The target was a Crp/Fnr family transcriptional regulator from Chloroflexota.

Target sequence: MAAQQGIHRPWDELERRGIMRRFVKGGIVYAPDEPAAELYLIKEGRVGLNLLSPEGRTLTVRVVKAGEIFGHAALLSDGAFDTFAQALRPTAVAAVRRDELEALMIARPALSLALMDDLGRHSQALSRRLENVAFKSVPARLAALLLELAQPSRGEETASTGRWTHQELADMINAYRETTTKVLNQFREAHLIDVDRGGVTLLDVSGLRKLAQH

Starting minibinder sequence: MSDRREILRRMSDLKRFEYRLYLEIAEANNNDDDDDDDARRELRRTVPDFIRIQQRLEREKARIRERAARRDR

In silico complex, binder last:
């Protein structure tokens, strides 16, 4: 079995070629409009890809976990990053320089296809979140997010999101932390979820799916 | 490499456009007086274009896979 980090194909060449970099919780990996010099593979920790509203509110468009990559603007020779990338936990990444990435993509055509697949999946997920923020209530957005994070199997009525702060959940659904906490408490009182140190446990997946439609 | 690069560039441009719309929608959601949802209308108008780009991406990936399979025969 691979190491506990869960490094898997197709990213093993990125891991081998990358230089280890570490970030404390809250550390900024990159900011908008910086030239995209590196692509990153997360070895441990989590990174939020964040936009800042004009009021200074954080909008998290993606959370990237161990075994996943970010910094796709580095795939372009003239690319610039379009979000902040911020460590949500103590984080270690393998950083692959853009010129090495180009050489790898030439030498490994399968890597190029895997990167296209990953960017496509990210783009689809982003479009769904944008529609949720544009057209759904905060309870519906939170229900949809919890289902996304827990990934319950078909027919499964319980699943866990893993550990998330209320502020992190709020940033992913464009809501205030206080409102997010209130809705989580409402879900708990309705026996849709339970909340503990291990995160949010979904107790009634079907009920949450119904709420996510509003 | 050049075909893949063009597709990646187009996807990156669309993503940047969607990020701009996200910020505008988030701002509109926070405004008391915002009854005119120009950004929401623009998002709805761009969904068909986004779908077409995704379909083009899937066709290009299929072509690349087919060429690789023929080469390995």
């Amino acid at each position: 079995m691979a190491a506990q980090q869960g490094i898997h194909r197709p990213w093993d060449e990125l891991e081998r070629r990358g230089i280890m970099r570490r970030f404390v919780k809250g550390g900024i990996v990159y900011a908008p409009d910086e030239p995209a010099a590196e692509l990153y593979l997360i070895k441990e920790g989590r990174v939020g890809l964040n936009l800042l509203s004009p009021e200074g509110r954080t909008l998290t468009v993606r959370v990237v976990k161990a075994g996943e990559i970010f910094g796709h603007a580095a795939l372009l020779s003239d690319g610039a990053f379009d979000t902040f990338a911020q460590a949500l936990r103590p984080t270690a990444v393998a950083a692959v320089r853009r010129d090495e990435l180009e050489a790898l993509m030439i030498a490994r055509p399968a890597l190029s296809l895997a990167l296209m697949d990953d960017l496509g999946r990210h783009s689809q997920a982003l479009s769904r979140r944008l529609e949720n923020v544009a057209f759904k209530s905060v309870p519906a957005r939170l229900a949809a997010l919890l289902l996304e994070l827990a990934q319950p199997s078909r027919g499964e009525e319980t699943a866990s999101t893993g550990r998330w702060t209320h502020q992190e959940l709020a940033d992913m659904i464009n809501a205030y932390r206080e409102t997010t906490t209130k809705v989580l408490n409402q879900f708990r009182e309705a026996h849709l979820i339970d909340v503990d140190r291990g995160g949010v446990t979904l107790l009634d997946v079907s009920g949450l799916r119904k709420l996510a439609q509003h | 490499m050049s075909d893949r690069r063009e597709i990646l560039r187009r996807m990156s441009d669309l993503k940047r456009f969607e990020y701009r719309l996200y910020l505008e929608i988030a701002e509109a959601n926070n405004n008391d007086d915002d009854d005119d949802d120009d950004a929401r209308r623009e998002l709805r108008r761009t969904v068909p274009d986004f779908i077409r780009i995704q379909q083009r991406l899937e066709r290009e990936k299929a072509r690349i896979r087919e060429r690789a399979a023929r080469r390995d025969r």

All structures here were modeled, so every effect on binding is a prediction rather than a measurement.

Step 1, binder mutation L43F, had a strongly unfavorable predicted effect on binding. Leu43, on the binder's second helix, had rested against target Leu130. The larger ring may not have fitted, but the variant gave no reliable pose to inspect. The starting design remained the reference, the best design so far.

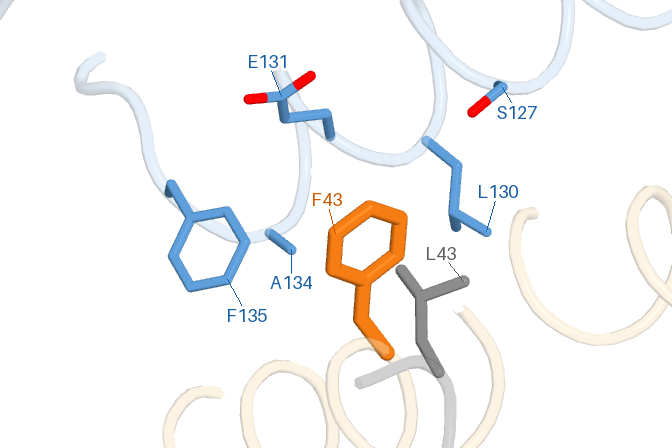
L43F near target Leu130 and Phe135, with the old side chain gray, the new one orange and target residues blue. These views use one predicted model apiece and draw its polar contacts as dashes; the discussion ignores those that don't recur across predictions.

In step 2, A26Y, when placed in the reference, shifted predicted binding very unfavorably. Ala26, on the binder's first helix, had touched target Leu59. A rigid aromatic ring was perhaps hard to accommodate there, although the variant's placement was uncertain.

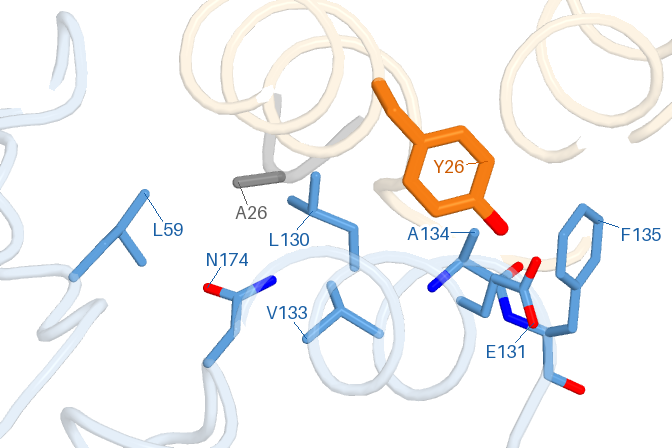
A26Y, overlaid on the reference pose, near target Leu59, Val133 and Asn174.

What L23F did to predicted binding in step 3 was weaken it greatly. The first helix's Leu23 had lain against target Leu51 and Ser53. No dependable pose emerged, so crowding by phenylalanine was only a possible explanation.

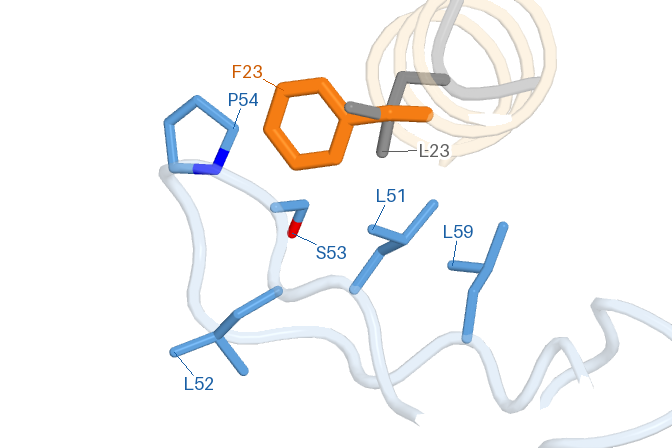
L23F beside target Leu51, Ser53 and Leu59.

In step 4, the R40Q variant's predicted affinity decreased sharply. Arg40, on the second helix, had contacted target Ala134 and Phe135 and hydrogen-bonded to the Ala134 backbone. The shorter glutamine might not have reached, but the variant could not be placed with confidence. The starting design was still the reference.

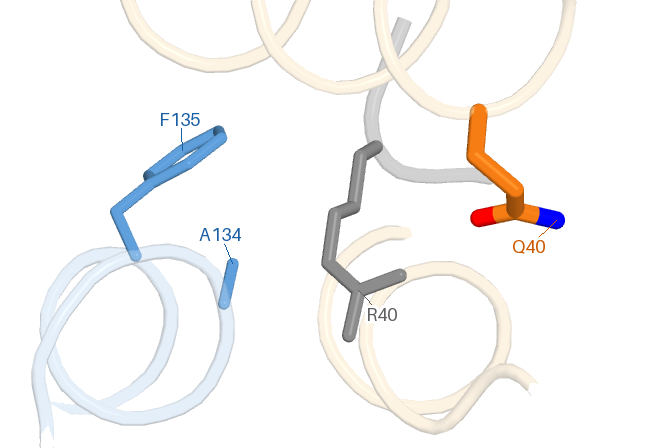
R40Q, overlaid on the reference pose, with target Ala134 and Phe135.

Following S12L, K15D, R44Q and E58M in step 5, the target was predicted to be bound better than by the reference. On the first helix, Ser12 had only grazed target Leu76, whereas Leu12 nestled among target His72, Ala73, Leu76 and Leu119, a largely nonpolar patch suited to leucine. Binder Asp15 kept lysine's contact with target Leu126 and exchanged packing against His122 for a hydrogen bond to Ser123.

On the second helix, Met58 reached target Gly120, where glutamate had made no steady contact. Binder Gln44 stayed against target Phe135 and gained a hydrogen bond to the Ala134 backbone, while binder Arg40 lost both of those interactions. All four mutations were carried forward, and none could be credited alone.

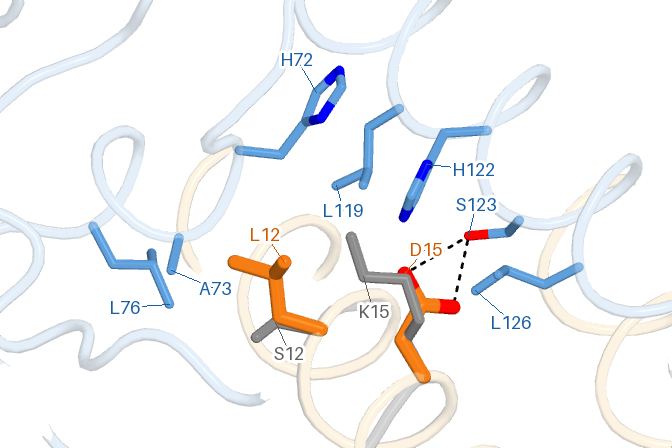
K15D and S12L with target His72, Leu76, Leu119, Ser123 and Leu126.

Step 6, I53R, had a favorable predicted effect on binding. Neither side chain at this second-helix position touched the target consistently, so the contacts did not explain the gain. Arg53 joined the reference.

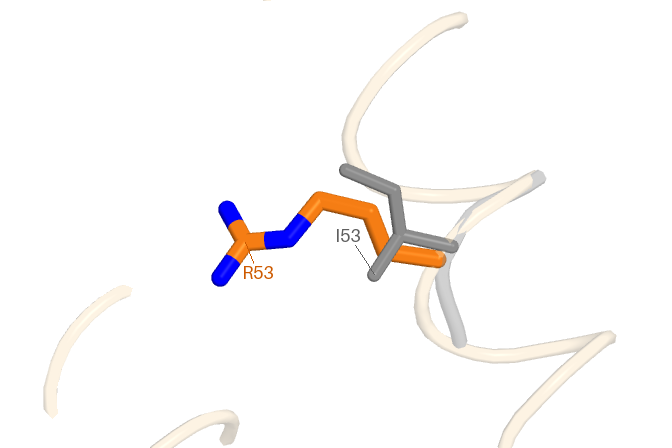
I53R, with no target residue near enough to be drawn.

In step 7, placing I64L in the reference left predicted binding about where it was. Ile64, on the second helix, had no steady partner in the reference, while leucine reached target Met116. The added nonpolar contact brought no clear benefit, and Ile64 stayed.

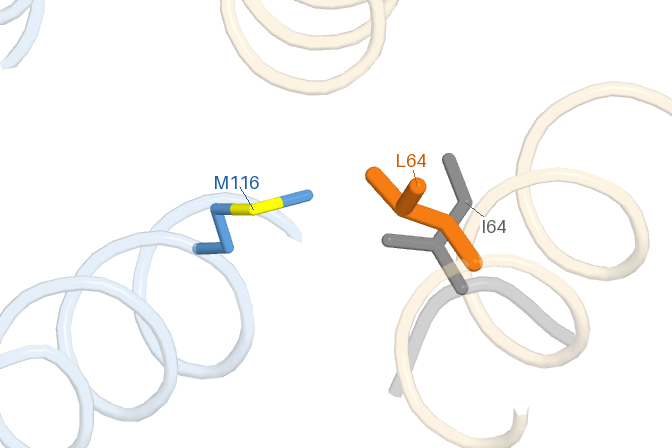
I64L beside target Met116.

What R9Q, L12E, R16K and I51N did in step 8 was greatly weaken predicted binding. Binder Gln9 lost arginine's salt bridge to target Asp78. Binder Glu12 kept only target Leu76 from leucine's patch and brought a negative charge near Asp82. Binder Lys16 preserved a salt bridge to that aspartate, and binder Asn51 replaced packing against target Glu131 with a hydrogen bond. Lost packing and poorer charge pairing were plausible causes, and the set was dropped.

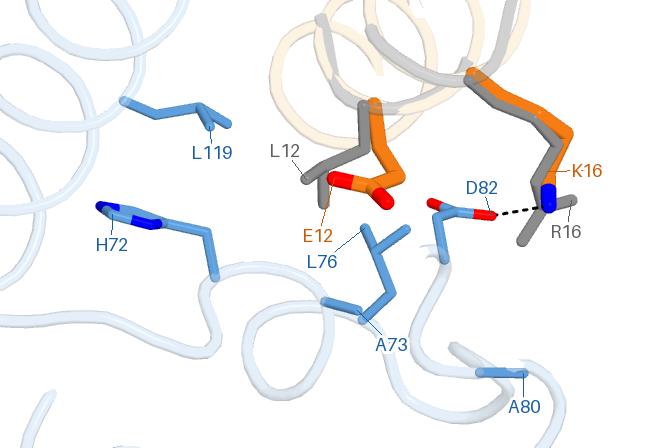
L12E and R16K with target Leu76, Asp82 and Leu119.

In step 9, the A26S variant's predicted affinity decreased. Serine contacted target Leu59 and hydrogen-bonded to Asn174, both of which alanine had only brushed in this comparison. The new bond may not have repaid the cost of removing water from a hydroxyl, and the binder kept Ala26.

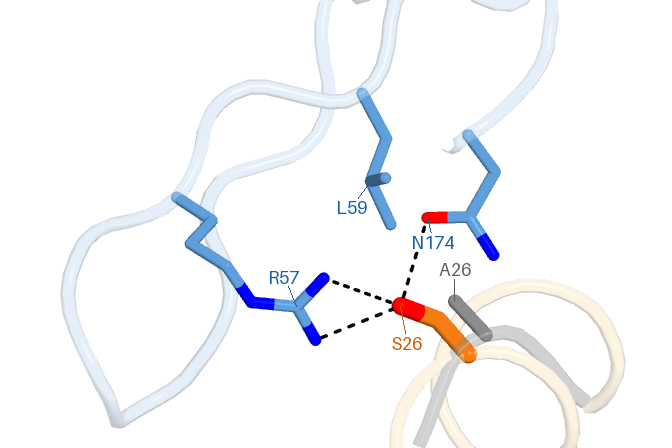
A26S with target Arg57, Leu59 and Asn174.

Following K61F in step 10, the target was expected to be bound better than by the reference. Lys61, on the second helix, had touched target Met116 and formed a salt bridge with Asp117. Phenylalanine gave up the bridge but lay across target Leu113, Met116 and Asp117, suggesting that covering this partly nonpolar surface was worth more than the charge pair. Phe61 was carried forward.

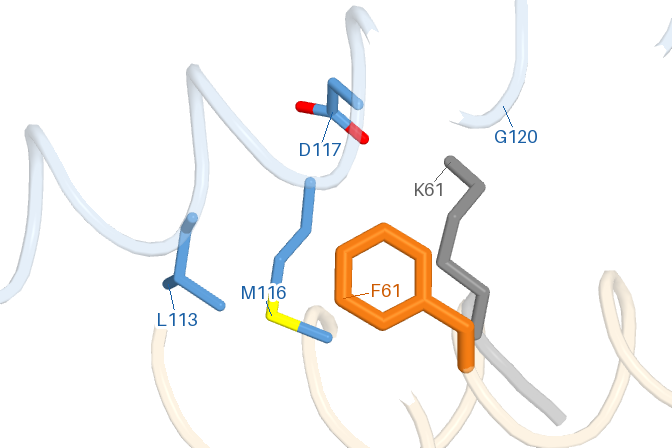
K61F with target Leu113, Met116 and Asp117.

In step 11, L12M, Y22K, E27Q and V47Q together shifted predicted binding unfavorably. The first helix's Tyr22 had sat among target Leu51, Leu59, Val61, Arg129, Leu130 and Val133. Lysine instead contacted target Leu51 and Leu126 and paired with Asp82, and the binder's pose moved. Binder Met12 merely skimmed target Leu76. Binder Gln27 removed a like charge near target Glu55 but loosened contact with Pro54, while binder Gln47 retained valine's partners, target Leu130 and Phe135. Lost nonpolar packing probably outweighed the better electrostatics, and the reference stood.

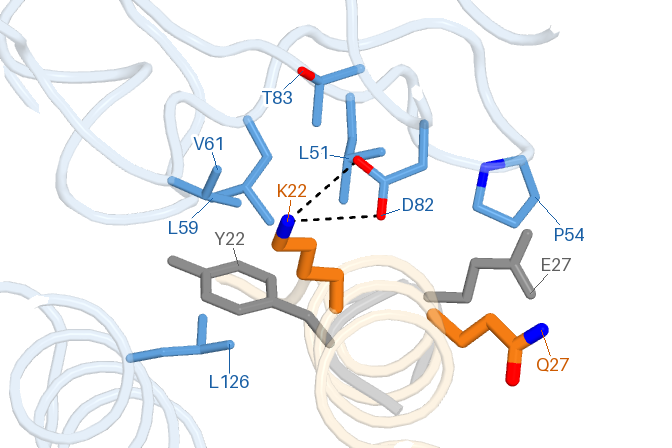
Y22K and E27Q with target Leu51, Pro54, Leu59 and Asp82.

What R4A, L23S, F61H and R65S did to predicted binding in step 12 was weaken it. On the first helix, Ala4 lost arginine's hydrogen bond to the target Pro109 backbone and its contact with Leu113, and Ser23 scarcely reached target Leu51. On the second, His61 hydrogen-bonded to target Asp117 but left Leu113, and Ser65 lost a salt bridge to target Asp117. The smaller side chains seemed to thin the interface in several places, and none was kept.

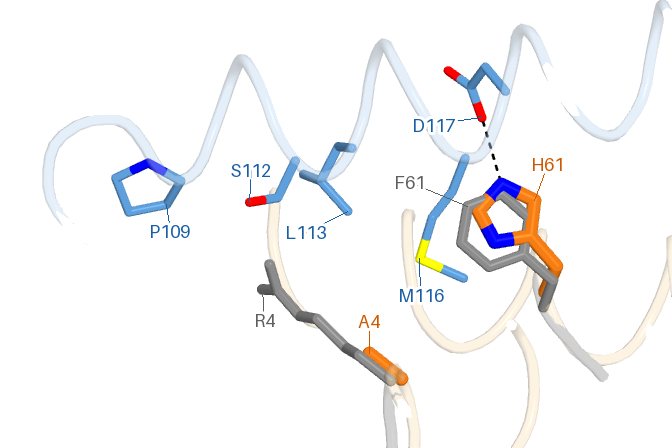
F61H and R4A with target Pro109, Leu113, Met116 and Asp117.

In step 13, the predicted affinity of the variant with L8Y, R16E, N30Q and F50N fell steeply. Binder Tyr8 gained hydrogen bonds to target Ser112, but binder Glu16 faced target Asp82 with a like charge where arginine had formed a salt bridge. Binder Gln30 lost the hydrogen bond to target Arg57, and binder Asn50 lost a faint contact with target Ser127. The charge reversal was a likely contributor, though it was not tested alone. The set was discarded.

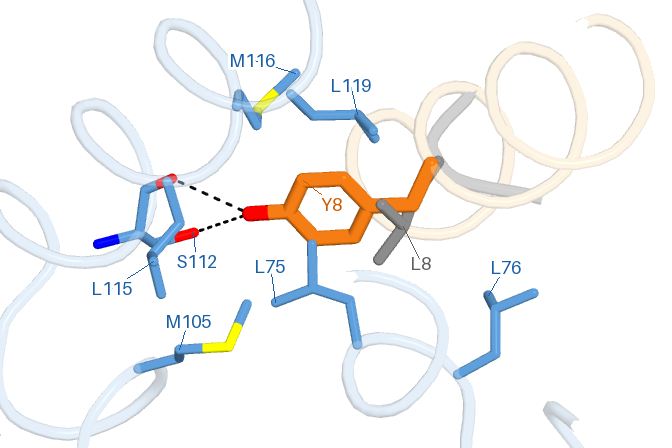
L8Y among target Leu75, Met105, Ser112, Met116 and Leu119.

Following Q44H in step 14, the target was predicted to be bound about as well as by the reference. Histidine stayed against target Phe135 but lost the bond to the Ala134 backbone. New hydrogen bonds from binder Tyr22 to the target backbone at Leu126 and Leu130 may have compensated. The binder retained Gln44.

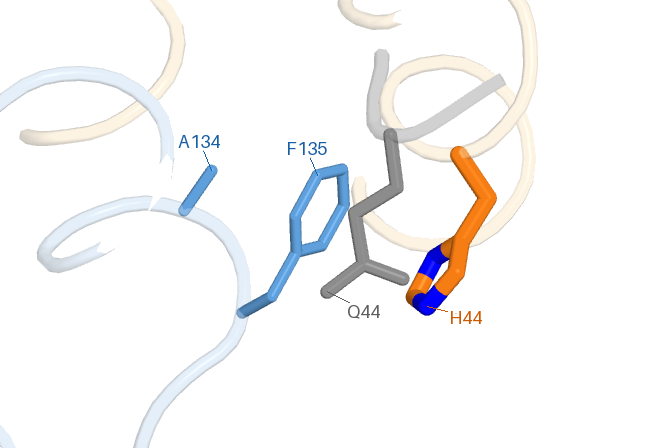
Q44H beside target Ala134 and Phe135.

Step 15, A68W, was roughly neutral for predicted binding. Near the end of the second helix, alanine had hardly reached target Leu113, whereas tryptophan lay against Leu113 and Met116. Binder Arg4 and Met58 lost their target contacts, possibly cancelling the gain, and the mutation was not adopted.

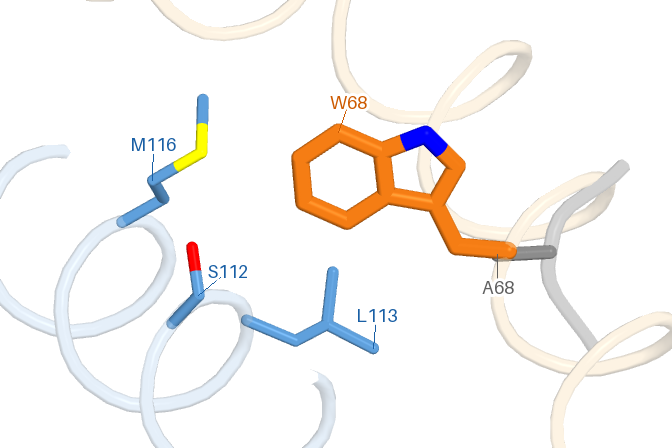
A68W with target Ser112, Leu113 and Met116.

In step 16, R4Q, R16M, Q54N and F61G, when placed in the reference, shifted predicted binding very unfavorably. Binder Gly61 gave up nearly all of the ring's packing, and binder Met16 could not form the salt bridge to target Asp82. Binder Asn54 kept a hydrogen bond to target Ser127 but lost Ser123, while binder Gln4 bonded to target Ser112 instead of Pro109. Glycine might also have destabilized the second helix, but these effects could not be separated. The reference was unchanged.

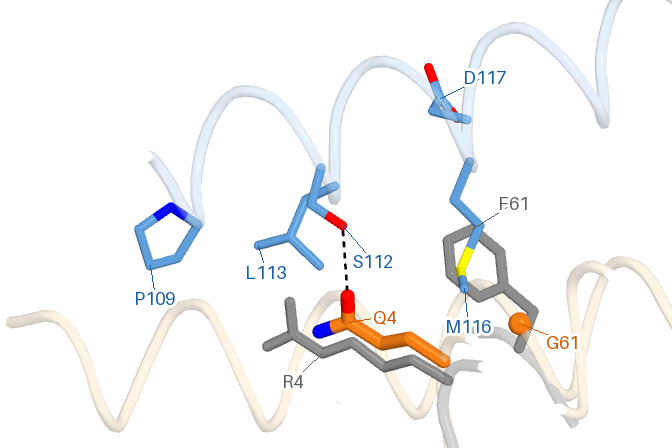
R4Q and F61G with target Pro109, Ser112, Leu113 and Met116.

What A26M did to predicted binding in step 17 was leave it essentially as it was. Methionine kept contact with target Leu59 and added Ser53 and Arg57, while other contacts came and went. Being flexible and nonpolar, it may have fitted where tyrosine and serine did not, but it offered no clear advantage and was not kept.

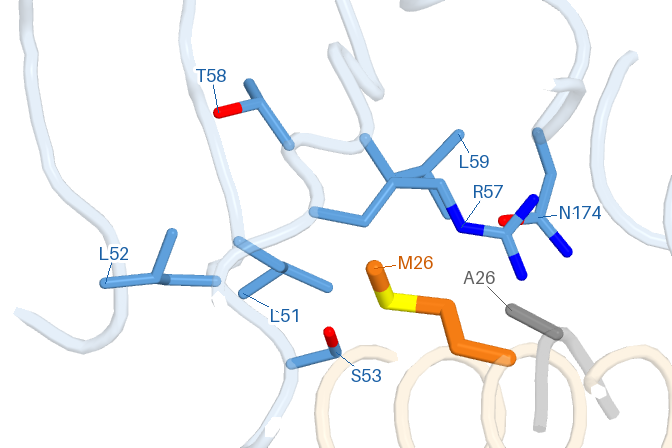
A26M with target Ser53, Arg57 and Leu59.

The best design overall was the reference established in step 10. It carried S12L, K15D, R44Q, I53R, E58M and K61F, and was predicted to bind far better than the start, with a confidently modeled interface.

Final sequence: MSDRREILRRMLDLDRFEYRLYLEIAEANNNDDDDDDDARRELQRTVPDFIRRQQRLMREFARIRERAARRDR

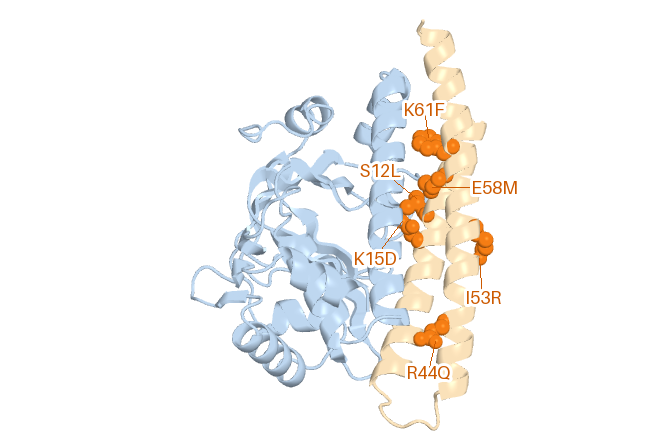
The final complex, with the target pale blue, the binder pale orange and side chains that differ from the start as orange spheres.

For this target, the predictions favored nonpolar and aromatic side chains along the binder's first helix: Leu8 and Leu12 around target Leu76, and Tyr19, Tyr22 and Leu23 around target Leu51. On the second helix they favored Phe61 over target Leu113 and Met116, the only contact-making mutation that helped when tested alone. Binder Met58 belonged to a favorable group, and Arg53 helped for reasons the contacts did not reveal.

Around that packing, the favored design placed binder Arg9, Arg16 and Arg65 opposite target Asp78, Asp82 and Asp117. It also used hydrogen-bonding side chains at binder positions 15, 18 and 54 for target Ser123 and Ser127, at 30 for target Arg57, and at 4, 29 and 44 for the target backbone.

The predictions disfavored phenylalanine at binder positions 23 and 43, tyrosine or serine at 26 and, in the starting design, glutamine at 40. Grouped mutations argued, less directly, against acidic side chains at binder positions 12 and 16 near target Asp82, and against removing the rings at 22 and 61. Extra packing at 26, 64 or 68 was not by itself enough to improve predicted binding.